# Nanobody edits against an eL8/eL30/eS12/Gadd45 domain protein

The target was a ribosomal protein eL8/eL30/eS12/Gadd45 domain-containing protein from Bacillales, possibly a single domain of it.

Target sequence: MDKLYQLLGLAARAGKLVSGEEQVLRAIRSGRAFLVLISQDAAKNAAKKIADKCTYYQVPLSQAGSRRQLGRAVGKGERVVVAVVDPGFSRLMRNRIRVTDGGD

Starting nanobody, numbered sequentially along the chain: QVQLQESGGGLVQAGDSLRLSCTTSGSIINIETLGWFRQAPGEEREFGASINYKGEPPYADSVKGRFTISRDNAKNTVYLQMNSLKAEDTAVYYCAALTLIKGGKFTFERYWGQGTQVTVSS

Computed backbone of the complex, before any changes:
């Protein structure tokens, strides 16, 4: 998880993230989203709305941390959802998610 | 692991039609959507269309009205009917499956087939 948050910080500084429900939905529909991260404490209705769009447009989705952790990682206040708009960062982050998920 | 096998690509002339097929096998129970992407030389792989059990399938603007995605659940197969083909449709076409990952809440990963080449000559 620490490496995932480090990658999020790098992507934010590189201008390769969007955050907030409206910007993330727009990125999903336009084909710019290569990974969506959603906080574990997102409201169920918001989480379902994002998940439905991700499945509809074939965008990978993962839950990652609290809204405070996501916000801190991207250098902002609380963030419920972020989209990675770069395929390279997406691949790196998804590799880290798979490593941490293997340890259930 | 889900496995995807495309077929039906080839060389055609502008204005022609072509039908791509993709058969799914392996760990298919967790598939949420099936779709088609394409990748022209030197370009990023781009979304074309996807299909689930609900609503009208989304299409990229560049193919809307010309391409139709459909599925046959009994055969675990998704199709892409491509009409009025143009030179700019030349690409490798990839079948994709978005799957729910065990143990994750709202965790979806995308798996690819090997791709099938479509070449449209003018």
């Amino acid at each position: 998880m620490d490496k995932l948050y480090q990658l999020l910080g790098l992507a934010a500084r590189a201008g390769k993230l969007v955050s907030g429900e409206e910007q993330v939905l727009r990125a999903i529909r336009s084909g710019r989203a290569f990974l969506v991260l959603i906080s574990q404490d997102a409201a169920k209705n918001a989480a379902k709305k994002i998940a439905d769009k991700c499945t509809y447009y074939q965008v990978p989705l993962s839950q990652a941390g609290s809204r405070r952790q996501l916000g801190r990682a991207v250098g902002k206040g609380e963030r419920v959802v972020v989209a990675v708009v770069d395929p390279g960062f997406s691949r790196l982050m998804r590799n880290r998610i798979r490593v941490t998920d293997g340890g259930d | 692991q889900v496995q995807l096998q495309e077929s039906g690509g080839g060389l055609v002339q502008a204005g022609d039609s072509l039908r791509l097929s993709c058969t799914t096998s392996g760990s298919i129970i967790n598939i949420e959507t099936l779709g088609w992407f394409r990748q022209a030389p030197g370009e990023e792989r781009e979304f074309g269309a996807s299909i689930n059990y609900k609503g009208e399938p989304p299409y990229a603007d560049s193919v809307k009205g010309r391409f139709t995605i459909s599925r046959d659940n009994a055969k675990n197969t998704v199709y892409l009917q491509m009409n009025s083909l143009k030179a700019e449709d030349t690409a490798v076409y990839y079948c994709a499956a978005l799957t729910l990952i065990k143990g994750g809440k709202f965790t979806f990963e995308r798996y690819w087939g090997q791709g099938t080449q479509v070449t449209v000559s003018s």

All structures and binding effects described here were predicted by computation, not measured.

## A97E and L98V

With A97E and L98V in CDR3, the design ranked far worse than the start and gave no reliable complex. Binder A97 had grazed target Q58, while L98 had packed against target T55 and Q58. Either a newly introduced charge or lost packing could have been responsible.

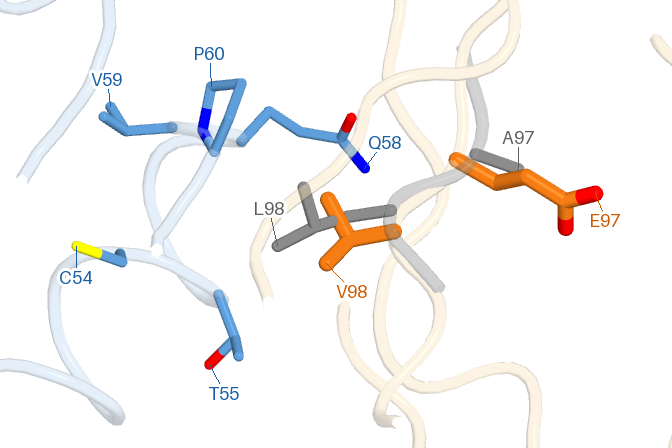
A97E and L98V are overlaid on the earlier pose near target T55 and Q58, with old side chains gray, new ones orange and target residues blue. Only one of the repeated predictions is pictured each time, with dashes for its possible hydrogen bonds; the text goes by what most predictions agree on, which may be fewer bonds.

## A97L

A97L alone made a much poorer predicted binder, again without a dependable pose. Since the alanine hardly reached target Q58, the likely problem was lack of room for a larger side chain.

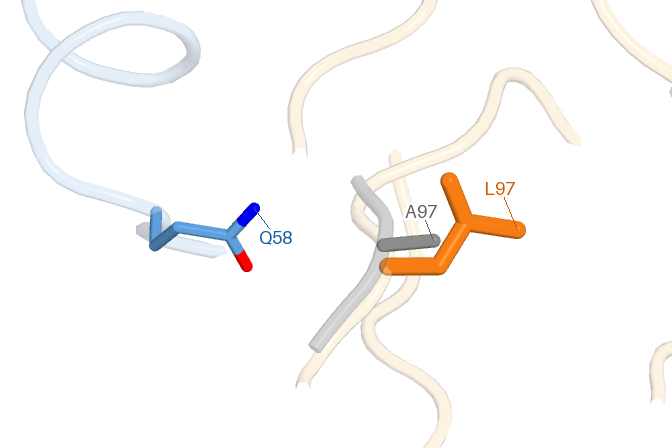
A97L is shown beside target Q58.

## F106Y

The predicted effect of F106Y in CDR3 was positive, and this became the working design. The phenylalanine had rested on target helix residues A47 and A51. Tyrosine kept those contacts and also reached strand residues L61 and Q63, suggesting that a ring with a polar tip suited this partly polar surface.

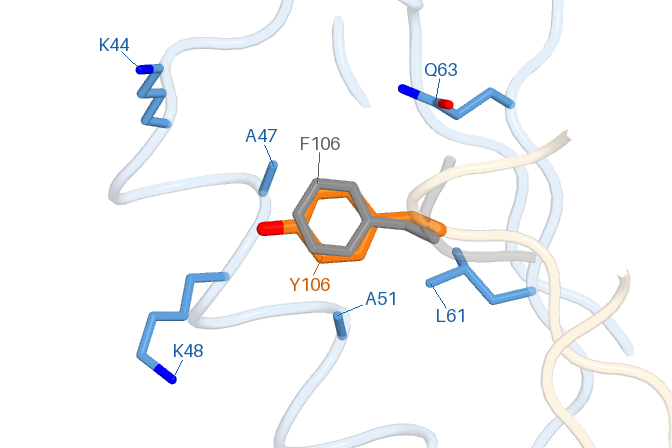
F106Y is shown with target A47, A51, L61 and Q63.

## T33H

T33H in CDR1 was predicted to be severely damaging, and no convincing complex formed. The threonine had packed on target T55 and hydrogen-bonded to its backbone and to Q58. A bulky imidazole probably could not reproduce that close polar fit.

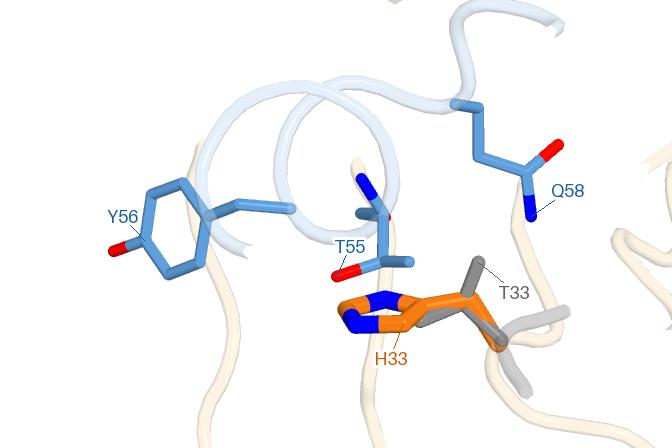
T33H is shown near target T55, Y56 and Q58.

## A97M and Y106F

Combining A97M with Y106F ranked far worse and left the pose uncertain. Y106F merely restored the starting residue, which had supported a defined interface, so the lost pose pointed to methionine overfilling the alanine's place near target Q58.

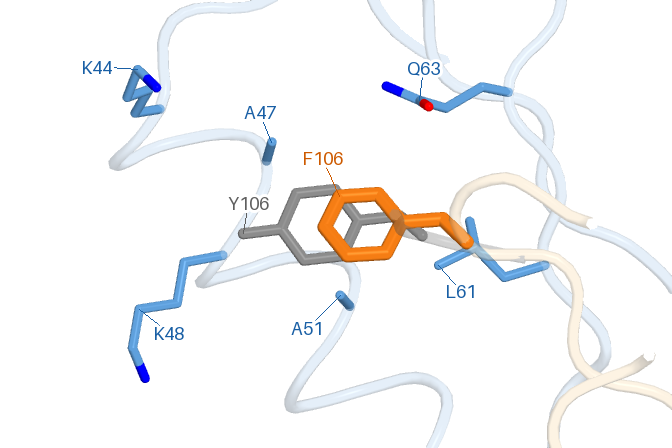
Y106F is shown with target A47, A51, L61 and Q63.

## L34P

L34P in CDR1 had a strongly negative predicted effect, with no trustworthy pose. The leucine had only brushed target Q58, so proline may have acted indirectly, distorting the backbone next to binder T33.

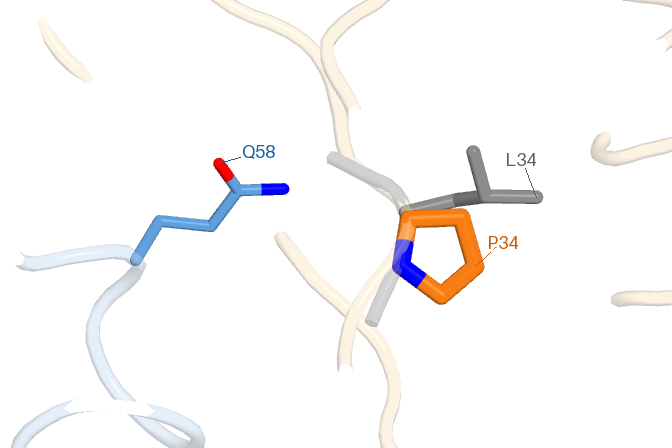
L34P is shown beside target Q58.

## Y53R and E109L

The design carrying Y53R in CDR2 and E109L in CDR3 ranked worse. Neither residue at binder position 53 touched the target consistently. At 109, a salt bridge to target R94 gave way to packing on target I97 and R98. Binder I101 gained contact with target D101, while binder P58 left target Y57. Losing the charge pair was a plausible but unisolated cause.

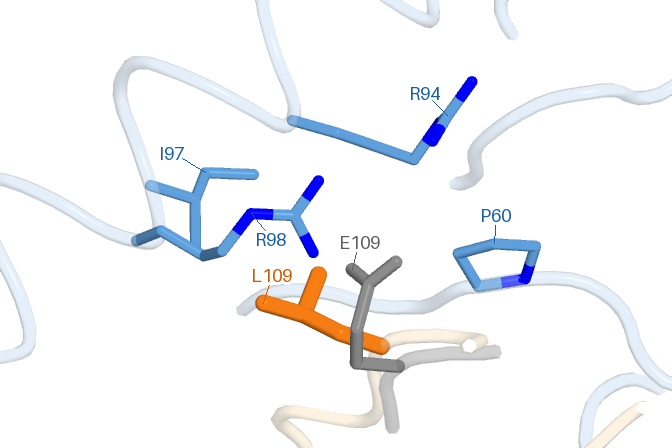
E109L is shown with target R94, I97 and R98.

## L34I and E109D

L34I with E109D gave a poorer predicted binder. Isoleucine, like leucine, scarcely met target Q58, and aspartate kept the salt bridge to target R94 while adding one to R98. These contacts did not explain the decline.

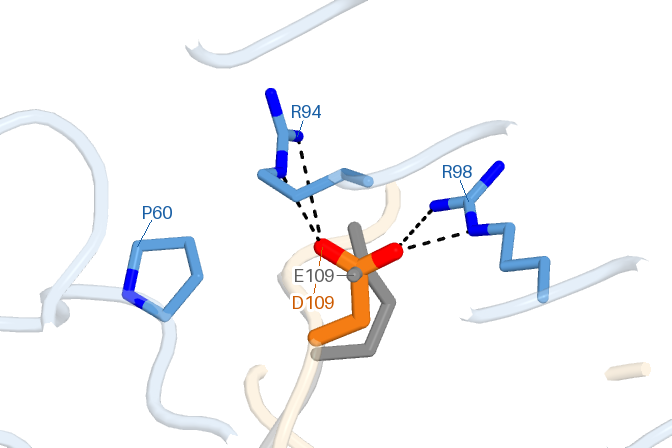
E109D is shown with target P60, R94 and R98.

## L34R

On its own, L34R ranked worse. Contact with target Q58 stayed marginal, which hinted that the leucine mattered for the nanobody's own packing.

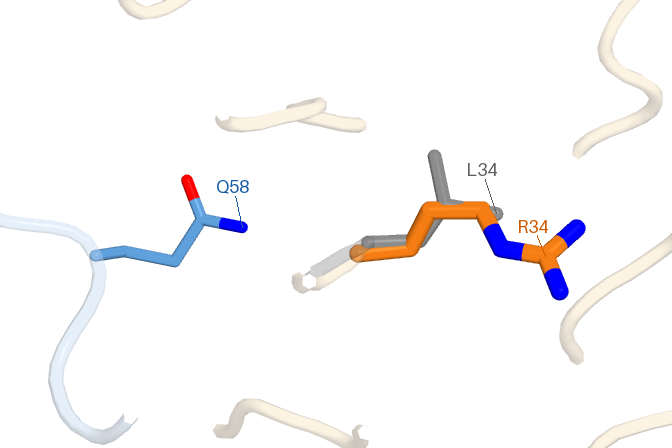
L34R is shown beside target Q58.

## L98P

L98P was predicted to be highly damaging and yielded no settled pose. Proline probably both removed the leucine's packing against target T55 and Q58 and constrained the base of CDR3.

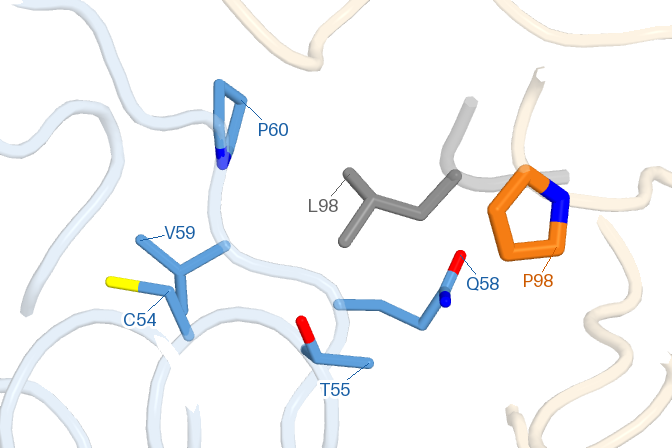
L98P is shown near target T55 and Q58.

## L98H

The predicted effect of L98H was negative. Histidine retained the packing on target T55 and Q58 and added a hydrogen bond to T55. Binder S50 and A96 gained contacts with Q58, but binder F108 came away from T55. The polar gains apparently did not make up for leucine's nonpolar fit.

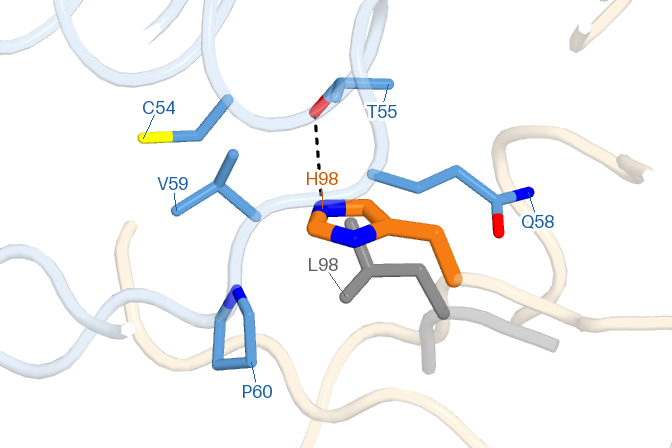
L98H is shown near target T55 and Q58.

## L34S and A97V

Together, L34S and A97V ranked far worse. Both positions still only skimmed target Q58. The backbone of binder A96 gained a hydrogen bond to Q58, but binder T33 lost its bonds to that residue and binder P58 lost contact with target Y57. The pair seemed to disturb neighbouring interactions.

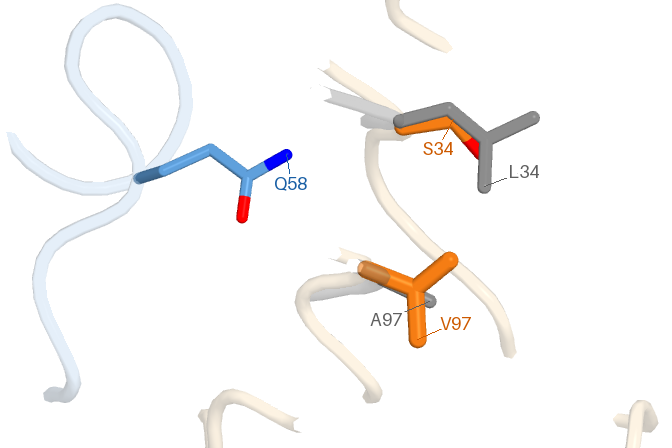
L34S and A97V are shown beside target Q58.

## E32L and T107L

E32L in CDR1 and T107L in CDR3 produced a much better predicted binder, which became the working design. Binder L32 packed on target T55, as the glutamate had. L107 lay against target S62, on a strand the threonine had only lightly touched, and binder F108 now reached target C54. Added nonpolar contact may have helped, though neither edit could be credited separately.

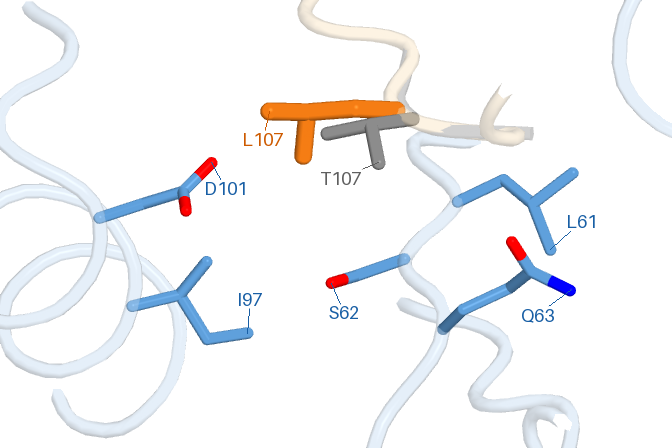
T107L is shown with target L61, S62, Q63, I97 and D101.

## L34Y and E56L

Adding L34Y and the CDR2 edit E56L was predicted to be damaging. Binder position 34 stayed at the fringe of target Q58, while L56 made a backbone hydrogen bond to target Y56, which the glutamate had barely approached. The contacts offered no explanation, although L34 had also resisted earlier replacement.

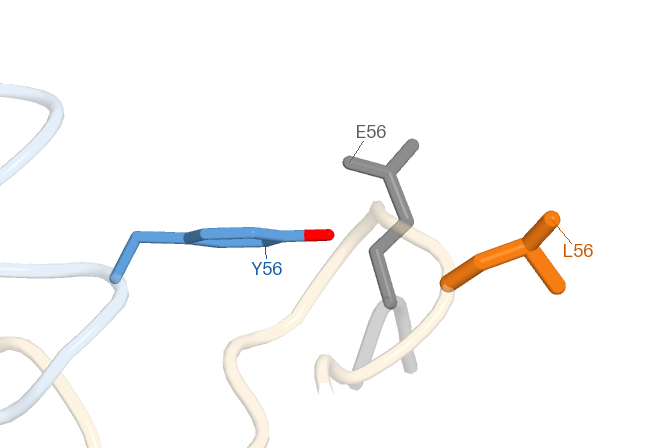
E56L is shown beside target Y56.

## T33S

T33S was predicted to be tolerated, ranking about level with the working design, which was retained. Serine preserved the packing on target T55 and the hydrogen bonds to T55 and Q58, although binder L32 and F108 lost contact with T55. Given the histidine result, a small hydroxyl side chain appeared to be what mattered.

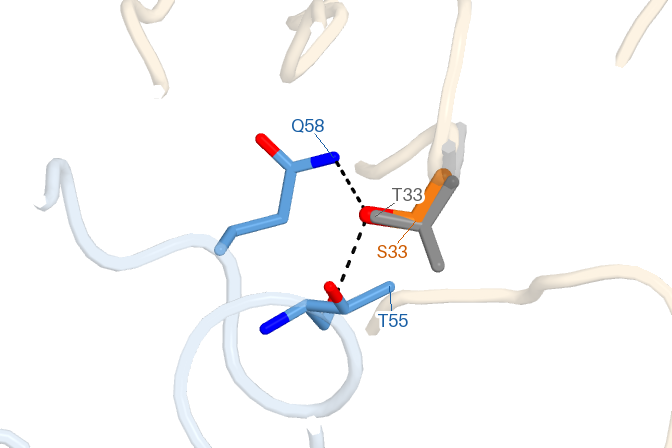
T33S is shown with target T55 and Q58.

## E109Y

With E109Y, the design ranked far worse and could not be placed confidently on the target. A large neutral ring had replaced the salt-bridge partner of target R94, so both charge and size may have contributed.

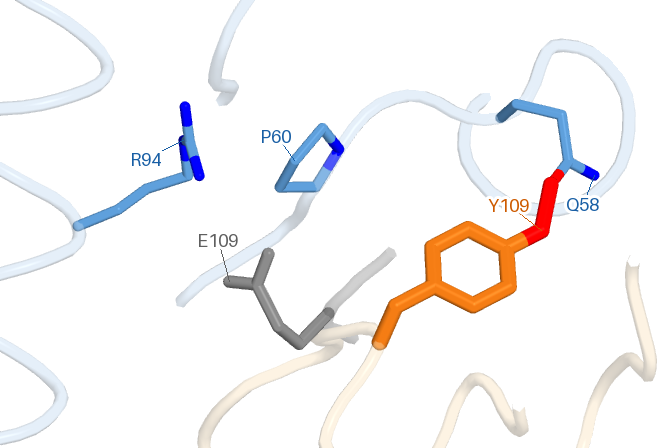
E109Y is shown near target Q58, P60 and R94.

## A96V and L98K

The CDR3 pair A96V and L98K had a strongly negative predicted effect, and no credible pose emerged. Valine added bulk where alanine had just reached target Q58, and lysine brought a charge where leucine had packed on T55 and Q58. Either could have disrupted the site.

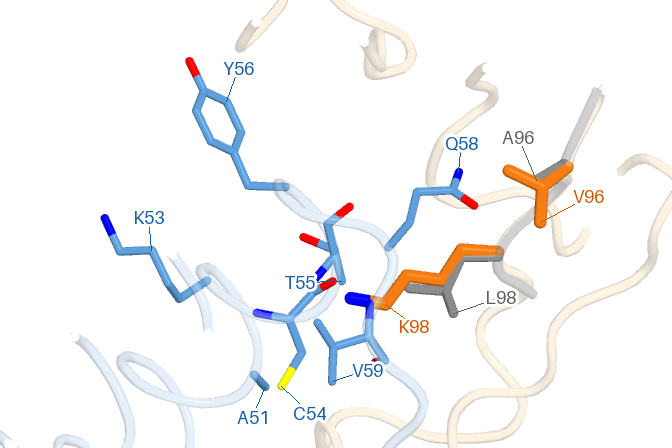
A96V and L98K are overlaid on the earlier pose near target C54, T55 and Q58.

## P57Y and K105Q

P57Y in CDR2 with K105Q in CDR3 made a much poorer predicted binder. Binder position 57 lost its faint contact with target Y56, while Q105 packed on target Q63, which lysine had hardly touched. Binder K54 paired with target D52 but came near the like-charged K48. Binder T33 exchanged its packing on target T55 and its hydrogen bonds to Q58 for simple packing on Q58, perhaps the costliest change.

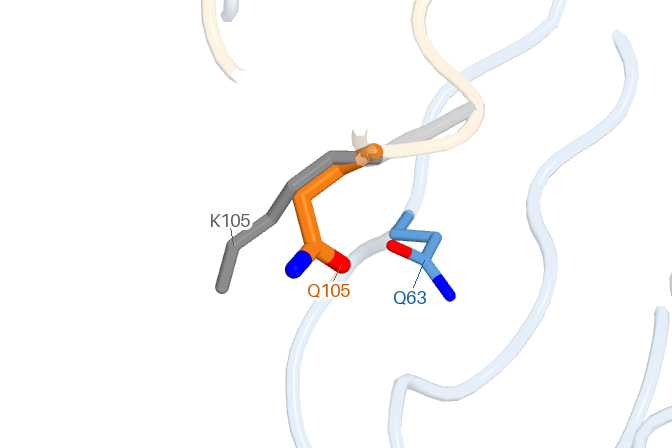
K105Q is shown beside target Q63.

## P58M and Y106W

The design with P58M in CDR2 and Y106W ranked far worse. Methionine kept the proline's packing on target Y56 and Y57. Tryptophan held target L61 and Q63 and reached I38, but lost A47, A51 and the tyrosine's backbone hydrogen bond to Q63. Binder L32 left target T55, while binder E109 and R110 gained packing on target R94 and Q58, respectively. The larger ring may have fitted badly, but it was not tested alone.

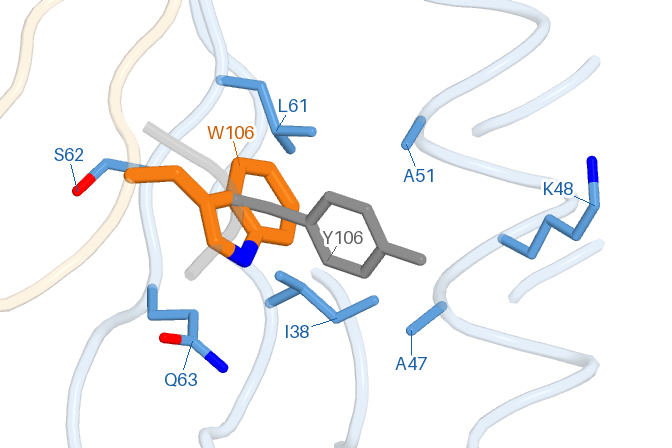
Y106W is shown with target I38, A47, A51, L61 and Q63.

## What the predictions favored

The best design carried E32L, F106Y and T107L. It ranked far better than the start, with a confidently predicted interface.

Final sequence: QVQLQESGGGLVQAGDSLRLSCTTSGSIINILTLGWFRQAPGEEREFGASINYKGEPPYADSVKGRFTISRDNAKNTVYLQMNSLKAEDTAVYYCAALTLIKGGKYLFERYWGQGTQVTVSS

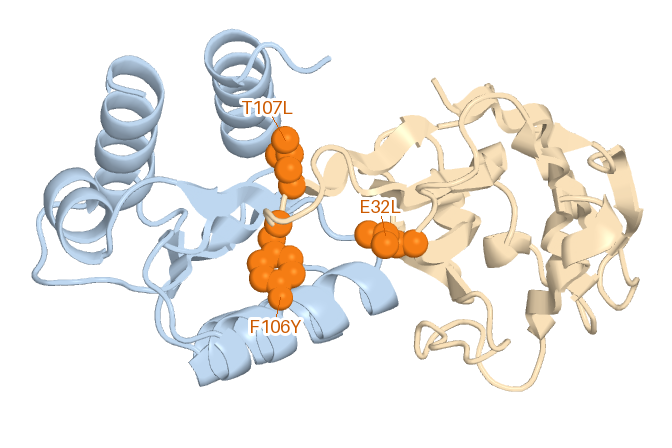
The final complex is shown with the target pale blue, the binder pale orange and the edited side chains as orange spheres.

The modelled interface centred on target T55 and Q58. Here the predictions favored threonine or serine at binder position 33 for hydrogen bonding and leucine at 98 for packing. Binder F37, F47, S50 and P58 covered target residues Y56 to Q58.

Along the target's L61 to Q63 strand, they favored aromatic residues that also reached the adjacent helix: tyrosine at binder position 106 and the unedited F108, each hydrogen-bonded backbone to backbone with the strand. Leucines at binder positions 32 and 107 were favored as a pair. Glutamate at 109, facing target R94, remained the best choice tried, and binder K102 formed a further salt bridge with target D101.

The predictions argued against enlarging binder A97, replacing L34 or L98, and putting bulky rings at 33 or 109. L34 and A97 hardly touched the target, yet every design that altered them ranked worse, probably because they supported the residues that did.